What the Strand and Helix of a Small Binder Need Against an AsnC Family Regulator

The target is an AsnC family transcriptional regulator from Chloroflexota, and the binder is a 69-residue minibinder.

Target sequence: MPIKAYILVETSVGQTLTVVDTIRGFEGIDIVDVVTGPYDIIAIFHAKDMTEIGTLVTEKIHNVDGVLRAVTCIATGN

Starting binder sequence: SNVEVVNLDGMTLAELEKKRDEAAKEIRENPDASPEAYEQLAIYSNAIDDAKEKGLEKFRGPIQVIKFN

Modelled complex:
């Protein structure tokens, strides 16, 4: 079963739109929206398994210039 | 990074939607809304989506929250 992830991203000052453009290019990304508040971006990502979630978090999102932190929420029950 | 588990097992769609709407209202109405309100919005939205995708009236299982800095 594919896994849907909601991702909250905080960006450094002035980098939000650049980060949005980068994240929108990732395979599996559905929605990427700018928000106001302590997070700057809300995104939805579709993964085939937990390995893809790990890659997204540790190798993709973490390596985008301008990302300060991220929170990923996933439903893992049966 | 750390992983937290939020146990929403057995919550109905109506209960989840109420919680999602409360978080959305806090965000909309409060310029100082906390990170927790955004996290709650994401948590409950994901649980609602998951239950609907599976054709269930209640969410089953946990939500995992992975925080990375």
């Amino acid at each position: 079963m594919p896994i849907k992830a909601y991702i909250l991203v905080e960006t450094s000052v002035g980098q939000t739109l650049t980060v949005v453009d980068t994240i929108r290019g990732f395979e599996g990304i559905d929605i990427v929206d700018v928000v106001t508040g302590p997070y700057d971006i809300i995104a939805i990502f579709h993964a085939k398994d937990m390995t893809e979630i790990g890659t997204l978090v540790t190798e993709k999102i973490h390596n985008v210039d301008g990302v300060l932190r991220a929170v990923t929420c996933i439903a893992t029950g049966n | 990074s750390n992983v937290e588990v939020v146990n929403l097992d057995g919550m109905t769609l109506a209960e989840l939607e109420k919680k999602r709407d409360e978080a959305a209202k806090e965000i909309r109405e409060n310029p100082d809304a906390s990170p927790e309100a955004y996290e709650q919005l994401a948590i409950y939205s994901n649980a609602i989506d998951d239950a609907k995708e599976k054709g269930l009236e209640k969410f089953r299982g946990p939500i995992q929250v992975i925080k990375f800095n």

Every structure and every binding effect described here is a computer prediction; nothing has been measured in a laboratory.

The first candidate carries I63V, on the binder's second strand. In the starting design, which is the first running best, I63 rests against the target's I74 and A75. True or false: with this substitution, the binder no longer binds the target as well as the running best?

True; it is predicted to bind less well, so I63 stays. V63 still touches A75 but no longer reaches I74. Valine is one carbon shorter than isoleucine, and the likely cost is that lost apolar contact. The neighbouring I66 picks up a contact with I74, but Q64 gives one up.

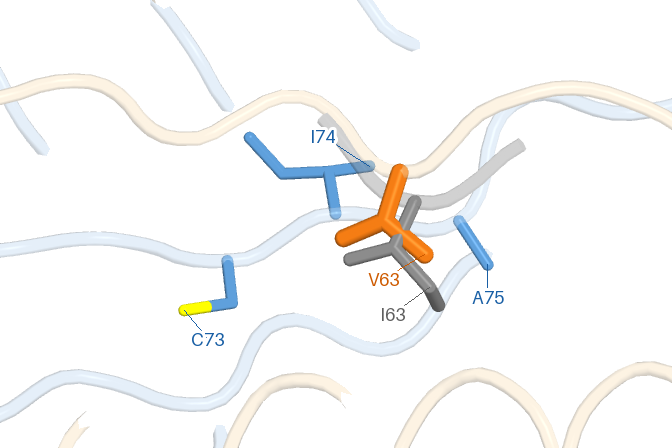
Close-up of I63V, with the old side chain in gray, the new one in orange and the target's C73, I74 and A75 in blue. In every panel, a dashed line is a polar contact in that particular model; the text goes by what most predictions agree on, which may be fewer bonds.

The next candidate makes two substitutions, A37V and F68T. A37, on the binder's second helix, has no steady contact with the target. F68, near the end of the second strand, lies against the target's V57 and H62 and pairs backbone to backbone with A70. Would the complex with the target be more or less stable?

Far less stable, according to the prediction, and neither substitution is kept. The model no longer gives a trustworthy placement for the binder, so there are no new contacts to read. Threonine is much smaller than phenylalanine and may leave V57 and H62 poorly covered, but the two changes came together and the blame can't be divided.

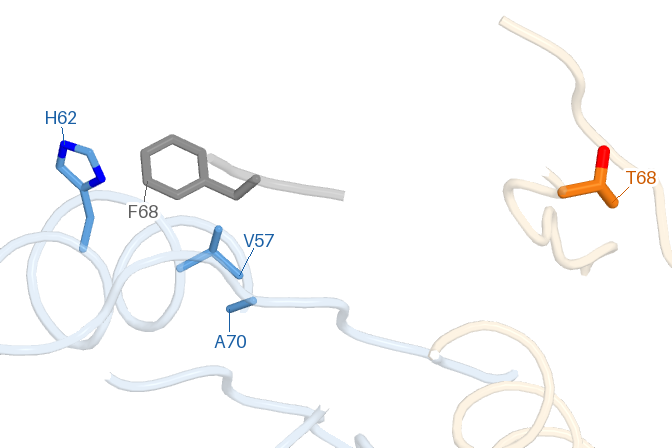
Close-up of F68T, laid onto the earlier design's pose, with the target's V57, H62 and A70.

Now take P35I with N46D, both on the second helix. P35 sits against the target's P38 and Y39. N46 touches Y6, and its side chain hydrogen-bonds to the backbone of K4 and C73. Does this pair favour or disfavour binding to the target?

It strongly disfavours binding in the prediction, and the running best is unchanged. Again no dependable complex comes out. One possible reason is that D46 brings a negative charge to a spot where a neutral side chain had been bonding to the target's backbone. P35I could equally be responsible, since neither change is tested alone here.

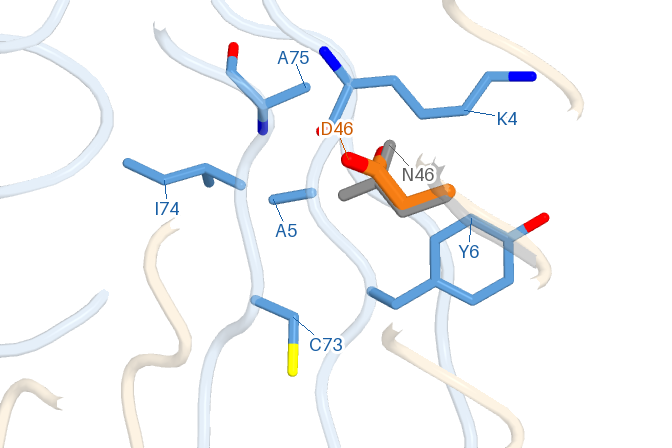
Close-up of N46D, laid onto the earlier design's pose, with the target's K4, A5, Y6, C73, I74 and A75.

Another pair is E39V and I66N. On the helix, E39 touches the target's L8 and Y39 and hydrogen-bonds to Y39. On the strand, I66 pairs with T72 through its backbone. True or false: the binder with both substitutions no longer binds as well as the running best?

True, and by a wide margin: predicted binding is far weaker, so both original residues stay. The model can't settle on a pose. V39 can't make the side-chain hydrogen bond that E39 makes, and N66 puts a polar group where an apolar one was. Either could plausibly hurt, and this candidate doesn't separate them.

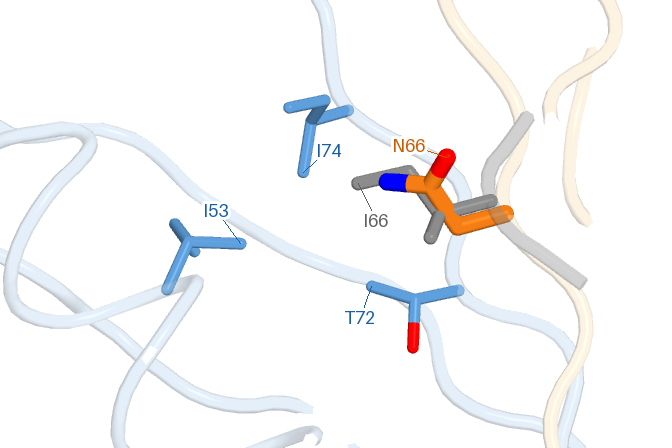
Close-up of I66N, laid onto the earlier design's pose, with the target's I53, T72 and I74.

Q64F changes the middle of the binder's second strand. Q64 pairs with the target's I74 through its backbone, while its side chain lies over I74 and T76 and hydrogen-bonds to T76. If Q64F went into the binder, would the complex be more or less stable?

About equally stable, the model predicts, and Q64 remains in the running best. F64 keeps the backbone pairing with I74 and the contact with T76, but loses the side-chain hydrogen bond. P62's backbone pairing with T76 also disappears, while I66 gains a contact with I74. A plausible reading is that the aromatic ring's bulk makes up for the lost polar contact.

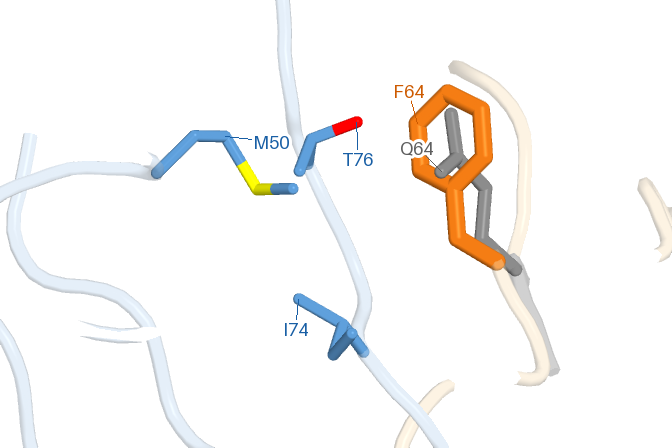
Close-up of Q64F, with the target's M50, I74 and T76.

Back on the helix, Y38 lies against the target's P38 and Y39, and its side chain hydrogen-bonds to the backbone of T36. Does replacing it, as Y38T, favour or disfavour binding to the target?

The substitution is predicted to disfavour binding, so Y38 stays. T38 touches L8 and Y39 but loses P38 and the bond to T36. A42 gains a contact with L8, which isn't enough to compensate. The likely problem is size: threonine has no ring to spread across this patch of the target.

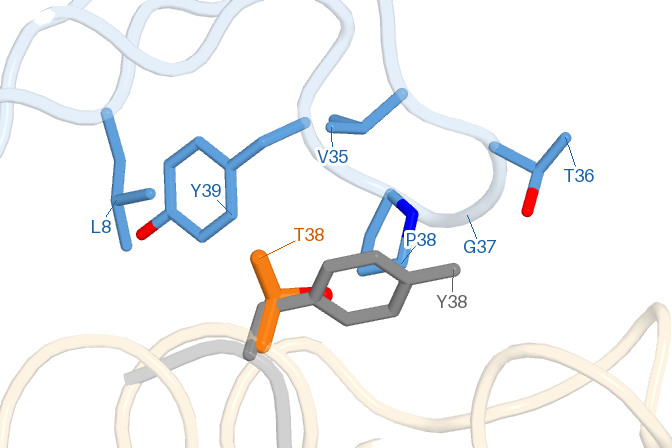
Close-up of Y38T, with the target's L8, V35, T36, G37, P38 and Y39.

Two helix positions change together in E39R plus N46L. E39 touches the target's L8 and Y39, with a hydrogen bond to Y39; N46 touches Y6 and bonds to the backbone of K4 and C73. True or false: this candidate falls short of the running best?

True; predicted binding is far weaker, and neither substitution is carried forward. L46 actually makes plenty of contacts, with K4, Y6, C73, I74 and A75. R39, however, only grazes L8, and its link to Y39 is gone. Contacts made by P35, K54 and I63 are lost too. The loss at position 39 is a reasonable suspect, though the pairing leaves room for doubt.

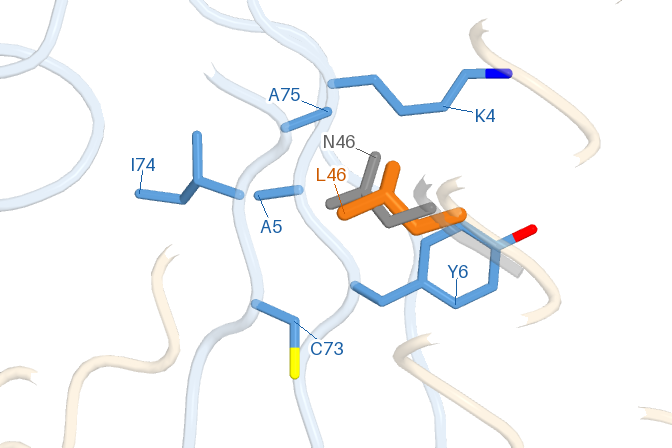
Close-up of N46L, with the target's K4, A5, Y6, C73, I74 and A75.

F59 sits in the loop just before the binder's second strand, with its ring against the target's A75. If F59M went into the binder, would the complex be more or less stable?

Much less stable, by the model's reckoning, so F59 is retained. M59 has only a marginal contact with A75, and Q64 loses its side-chain contact with I74. Methionine is apolar too, so greasiness alone doesn't seem to be enough; the broad, rigid ring probably matters.

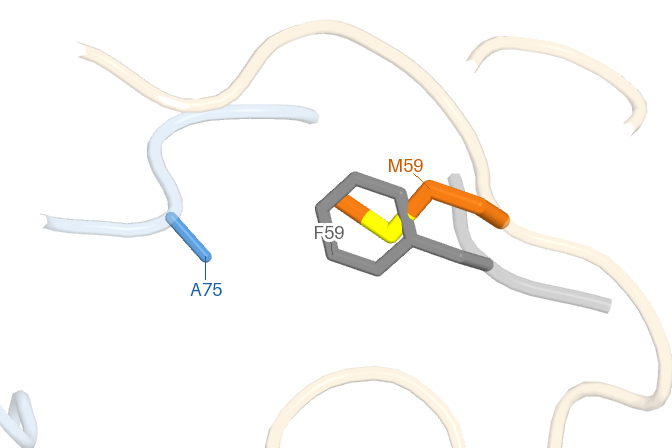
Close-up of F59M, with the target's A75.

I66Q returns to the second strand, where I66 pairs backbone to backbone with the target's T72. Does this single substitution favour or disfavour binding?

It strongly disfavours predicted binding, and I66 stays in place. Q66 still pairs with T72, so the backbone link survives. What changes is the side chain, which goes from apolar to polar, probably a poor match for apolar surroundings. Q64 also loses its contact with I74.

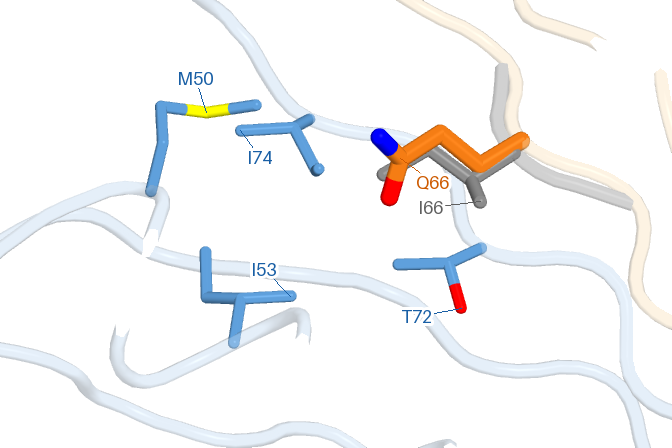
Close-up of I66Q, with the target's M50, I53, T72 and I74.

N46I, on the helix, replaces a side chain that touches the target's Y6 and hydrogen-bonds to the backbone of K4 and C73. True or false: with N46I alone, the binder no longer binds the target as well as the running best?

False; it is predicted to bind about as well, though with no gain to justify keeping it. I46 touches K4, A5, Y6 and C73. Meanwhile P35 gains a contact with R69, and D49 loses some of its contact with K4. Apolar contact seems able to stand in for the lost hydrogen bonds.

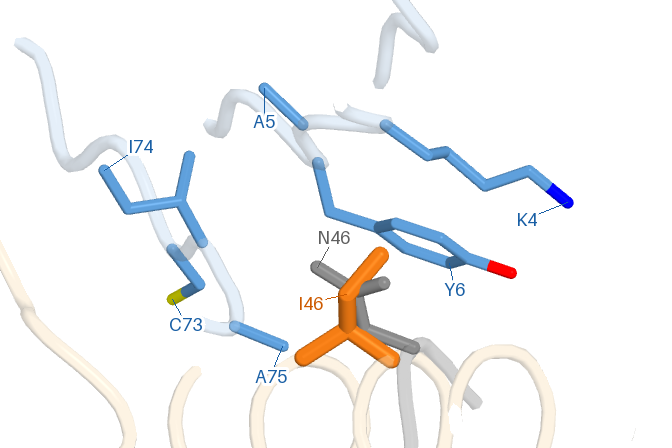
Close-up of N46I, with the target's K4, A5, Y6, C73, I74 and A75.

E39K tests position 39 by itself. E39 touches the target's L8 and Y39 and hydrogen-bonds to Y39. Would the complex with K39 be more or less stable?

Far less stable, the prediction says, and E39 stays. No reliable complex is found, so the new side chain's contacts are unknown. The substitution reverses the charge from negative to positive, which may be what this spot can't accept.

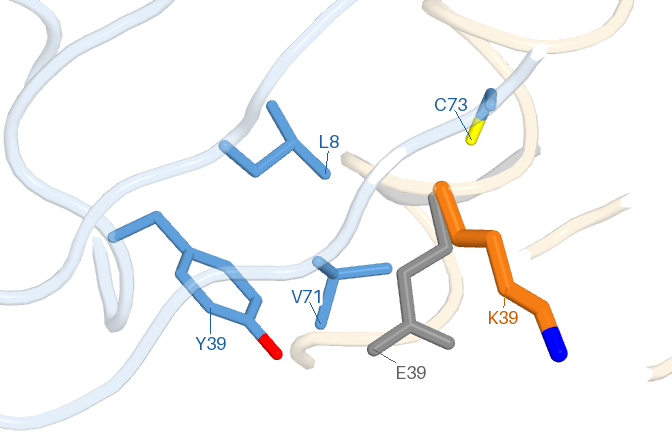
Close-up of E39K, with the target's L8, Y39, V71 and C73.

P62K and I66V come as a pair on the second strand. P62 pairs with the target's T76 through its backbone, and I66 does the same with T72. Do the two together favour or disfavour binding to the target?

Neither, in the prediction: binding comes out about the same, and the running best keeps P62 and I66. Both backbone pairings persist, although K54 loses its hydrogen bond to G77's backbone and Q64 its contact with I74. V66 is still apolar, which may be why it is tolerated, but a benefit from one change could be hiding a cost from the other.

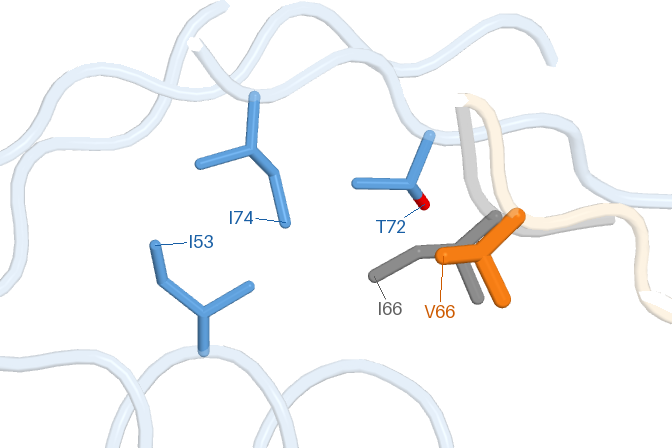
Close-up of I66V, with the target's I53, T72 and I74.

E39L puts an apolar side chain of similar length where E39 touches the target's L8 and Y39 and bonds to Y39. True or false: this binder is no longer a match for the running best?

True; predicted binding is far weaker, and E39 stays once more. The model again finds no dependable pose. Leucine might seem a natural partner for L8, but it can't form a side-chain hydrogen bond to Y39, and that loss is a likely part of the trouble.

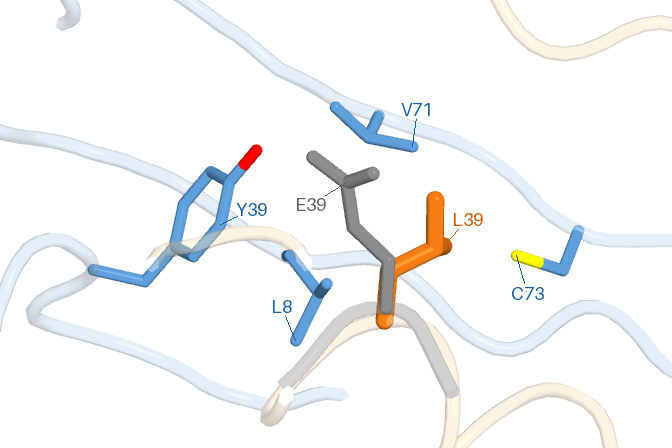
Close-up of E39L, laid onto the earlier design's pose, with the target's L8, Y39, V71 and C73.

Y38W swaps one aromatic residue for another on the helix. Y38 lies against the target's P38 and Y39 and bonds to T36's backbone through its side chain. If Y38W went into the binder, would the complex be more or less stable?

More stable, the model predicts, so W38 is carried forward and this candidate becomes the running best. W38 touches L8, V35, P38 and Y39. The hydrogen bond to T36 is gone, and E39 loses its contact with L8. Tryptophan's larger aromatic surface probably more than covers both losses.

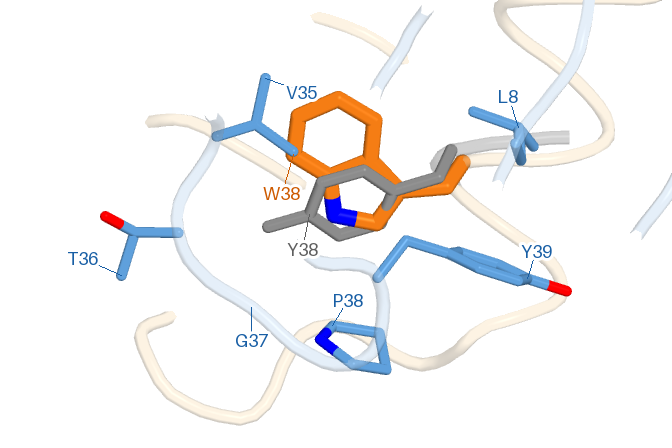
Close-up of Y38W, with the target's L8, V35, T36, G37, P38 and Y39.

With W38 in place, P62N alters the start of the second strand, where P62 pairs with the target's T76 through its backbone. Does P62N favour or disfavour binding?

It favours binding in the prediction, and N62 joins W38 in the running best. N62 keeps the same backbone pairing with T76. Nearby, I63 gains a contact with C73, while E39 loses one with V71. These small shifts don't really explain the gain.

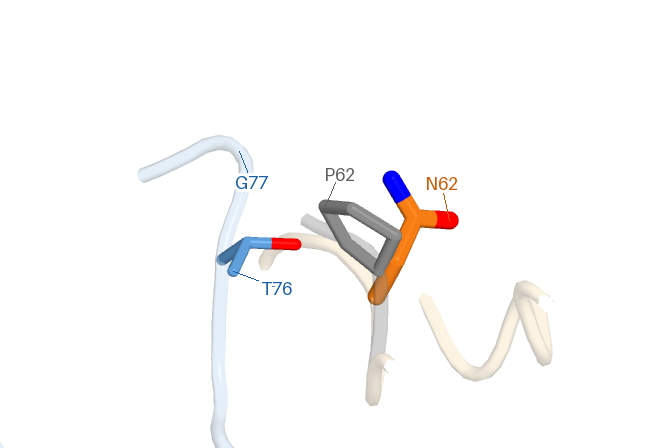
Close-up of P62N, with the target's T76 and G77.

On top of W38 and N62 comes a pair, N46V and F68Q. N46 touches the target's Y6 and bonds to the backbone of K4 and C73. F68 lies against V57, T58 and H62 and pairs with A70's backbone. True or false: with both substitutions, the binder no longer binds as well as the running best?

False; it is predicted to bind better, and both V46 and Q68 are carried forward. V46 touches Y6 and C73. Q68 keeps the pairing with A70, and its side chain touches V57 and A70 and hydrogen-bonds to V57's backbone. That new polar link may help, but the two changes share the credit. A42 loses its contact with Y6, and I63 its contact with C73.

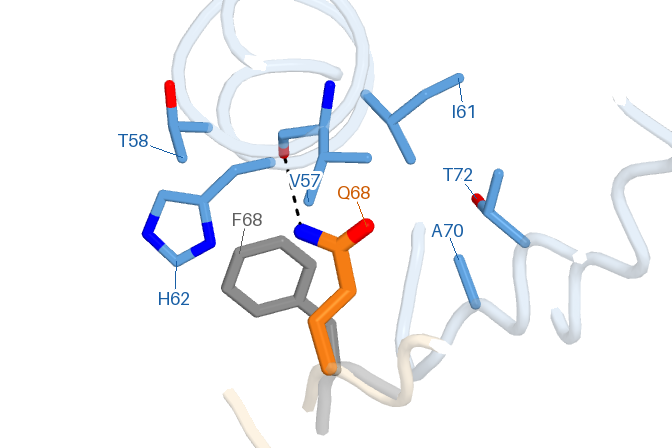
Close-up of F68Q, with the target's V57, T58, I61, H62, A70 and T72.

That candidate is the best overall, predicted to bind far better than the starting design. It carries Y38W, P62N, N46V and F68Q.

Final binder sequence: SNVEVVNLDGMTLAELEKKRDEAAKEIRENPDASPEAWEQLAIYSVAIDDAKEKGLEKFRGNIQVIKQN

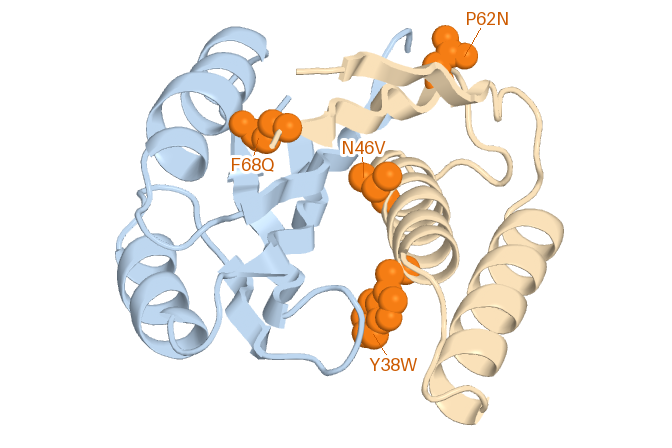
The whole final complex, with the target in pale blue, the binder in pale orange and the side chains that differ from the start as orange spheres.

What do the predictions favour against this target? Two parts of the binder carry the interface. The second strand lines up with the target's strand from A70 to T76, with backbone pairing from positions 62, 64, 66 and 68. Side chains still matter there. Position 63 does better with isoleucine than with the shorter valine. Position 66 should stay apolar: glutamine alone is very costly, while valine is tolerated alongside P62K. Position 64 accepts glutamine or phenylalanine. Position 62 favours asparagine over proline, for reasons the contacts leave open. At 68, glutamine does well and threonine badly, but each was tried with a second change.

On the helix, position 38 wants a large aromatic side chain against L8, V35, P38 and Y39, and tryptophan is the best tried. Position 39 should remain glutamate: lysine and leucine each fail alone, and valine and arginine fail in pairs. Position 46 tolerates isoleucine, and valine appears in the best design, so a branched apolar residue suits it near Y6 and C73; aspartate and leucine appear only in failing pairs, which leaves them in doubt. In the loop, keep phenylalanine at 59, against A75.

The final model also shows D49 and E53 forming salt bridges with the target's K4. Neither was varied, but keeping negative charge there is sensible. The main things to avoid are shrinking the aromatic residues at 38 and 59, replacing E39, and placing a polar side chain at 66.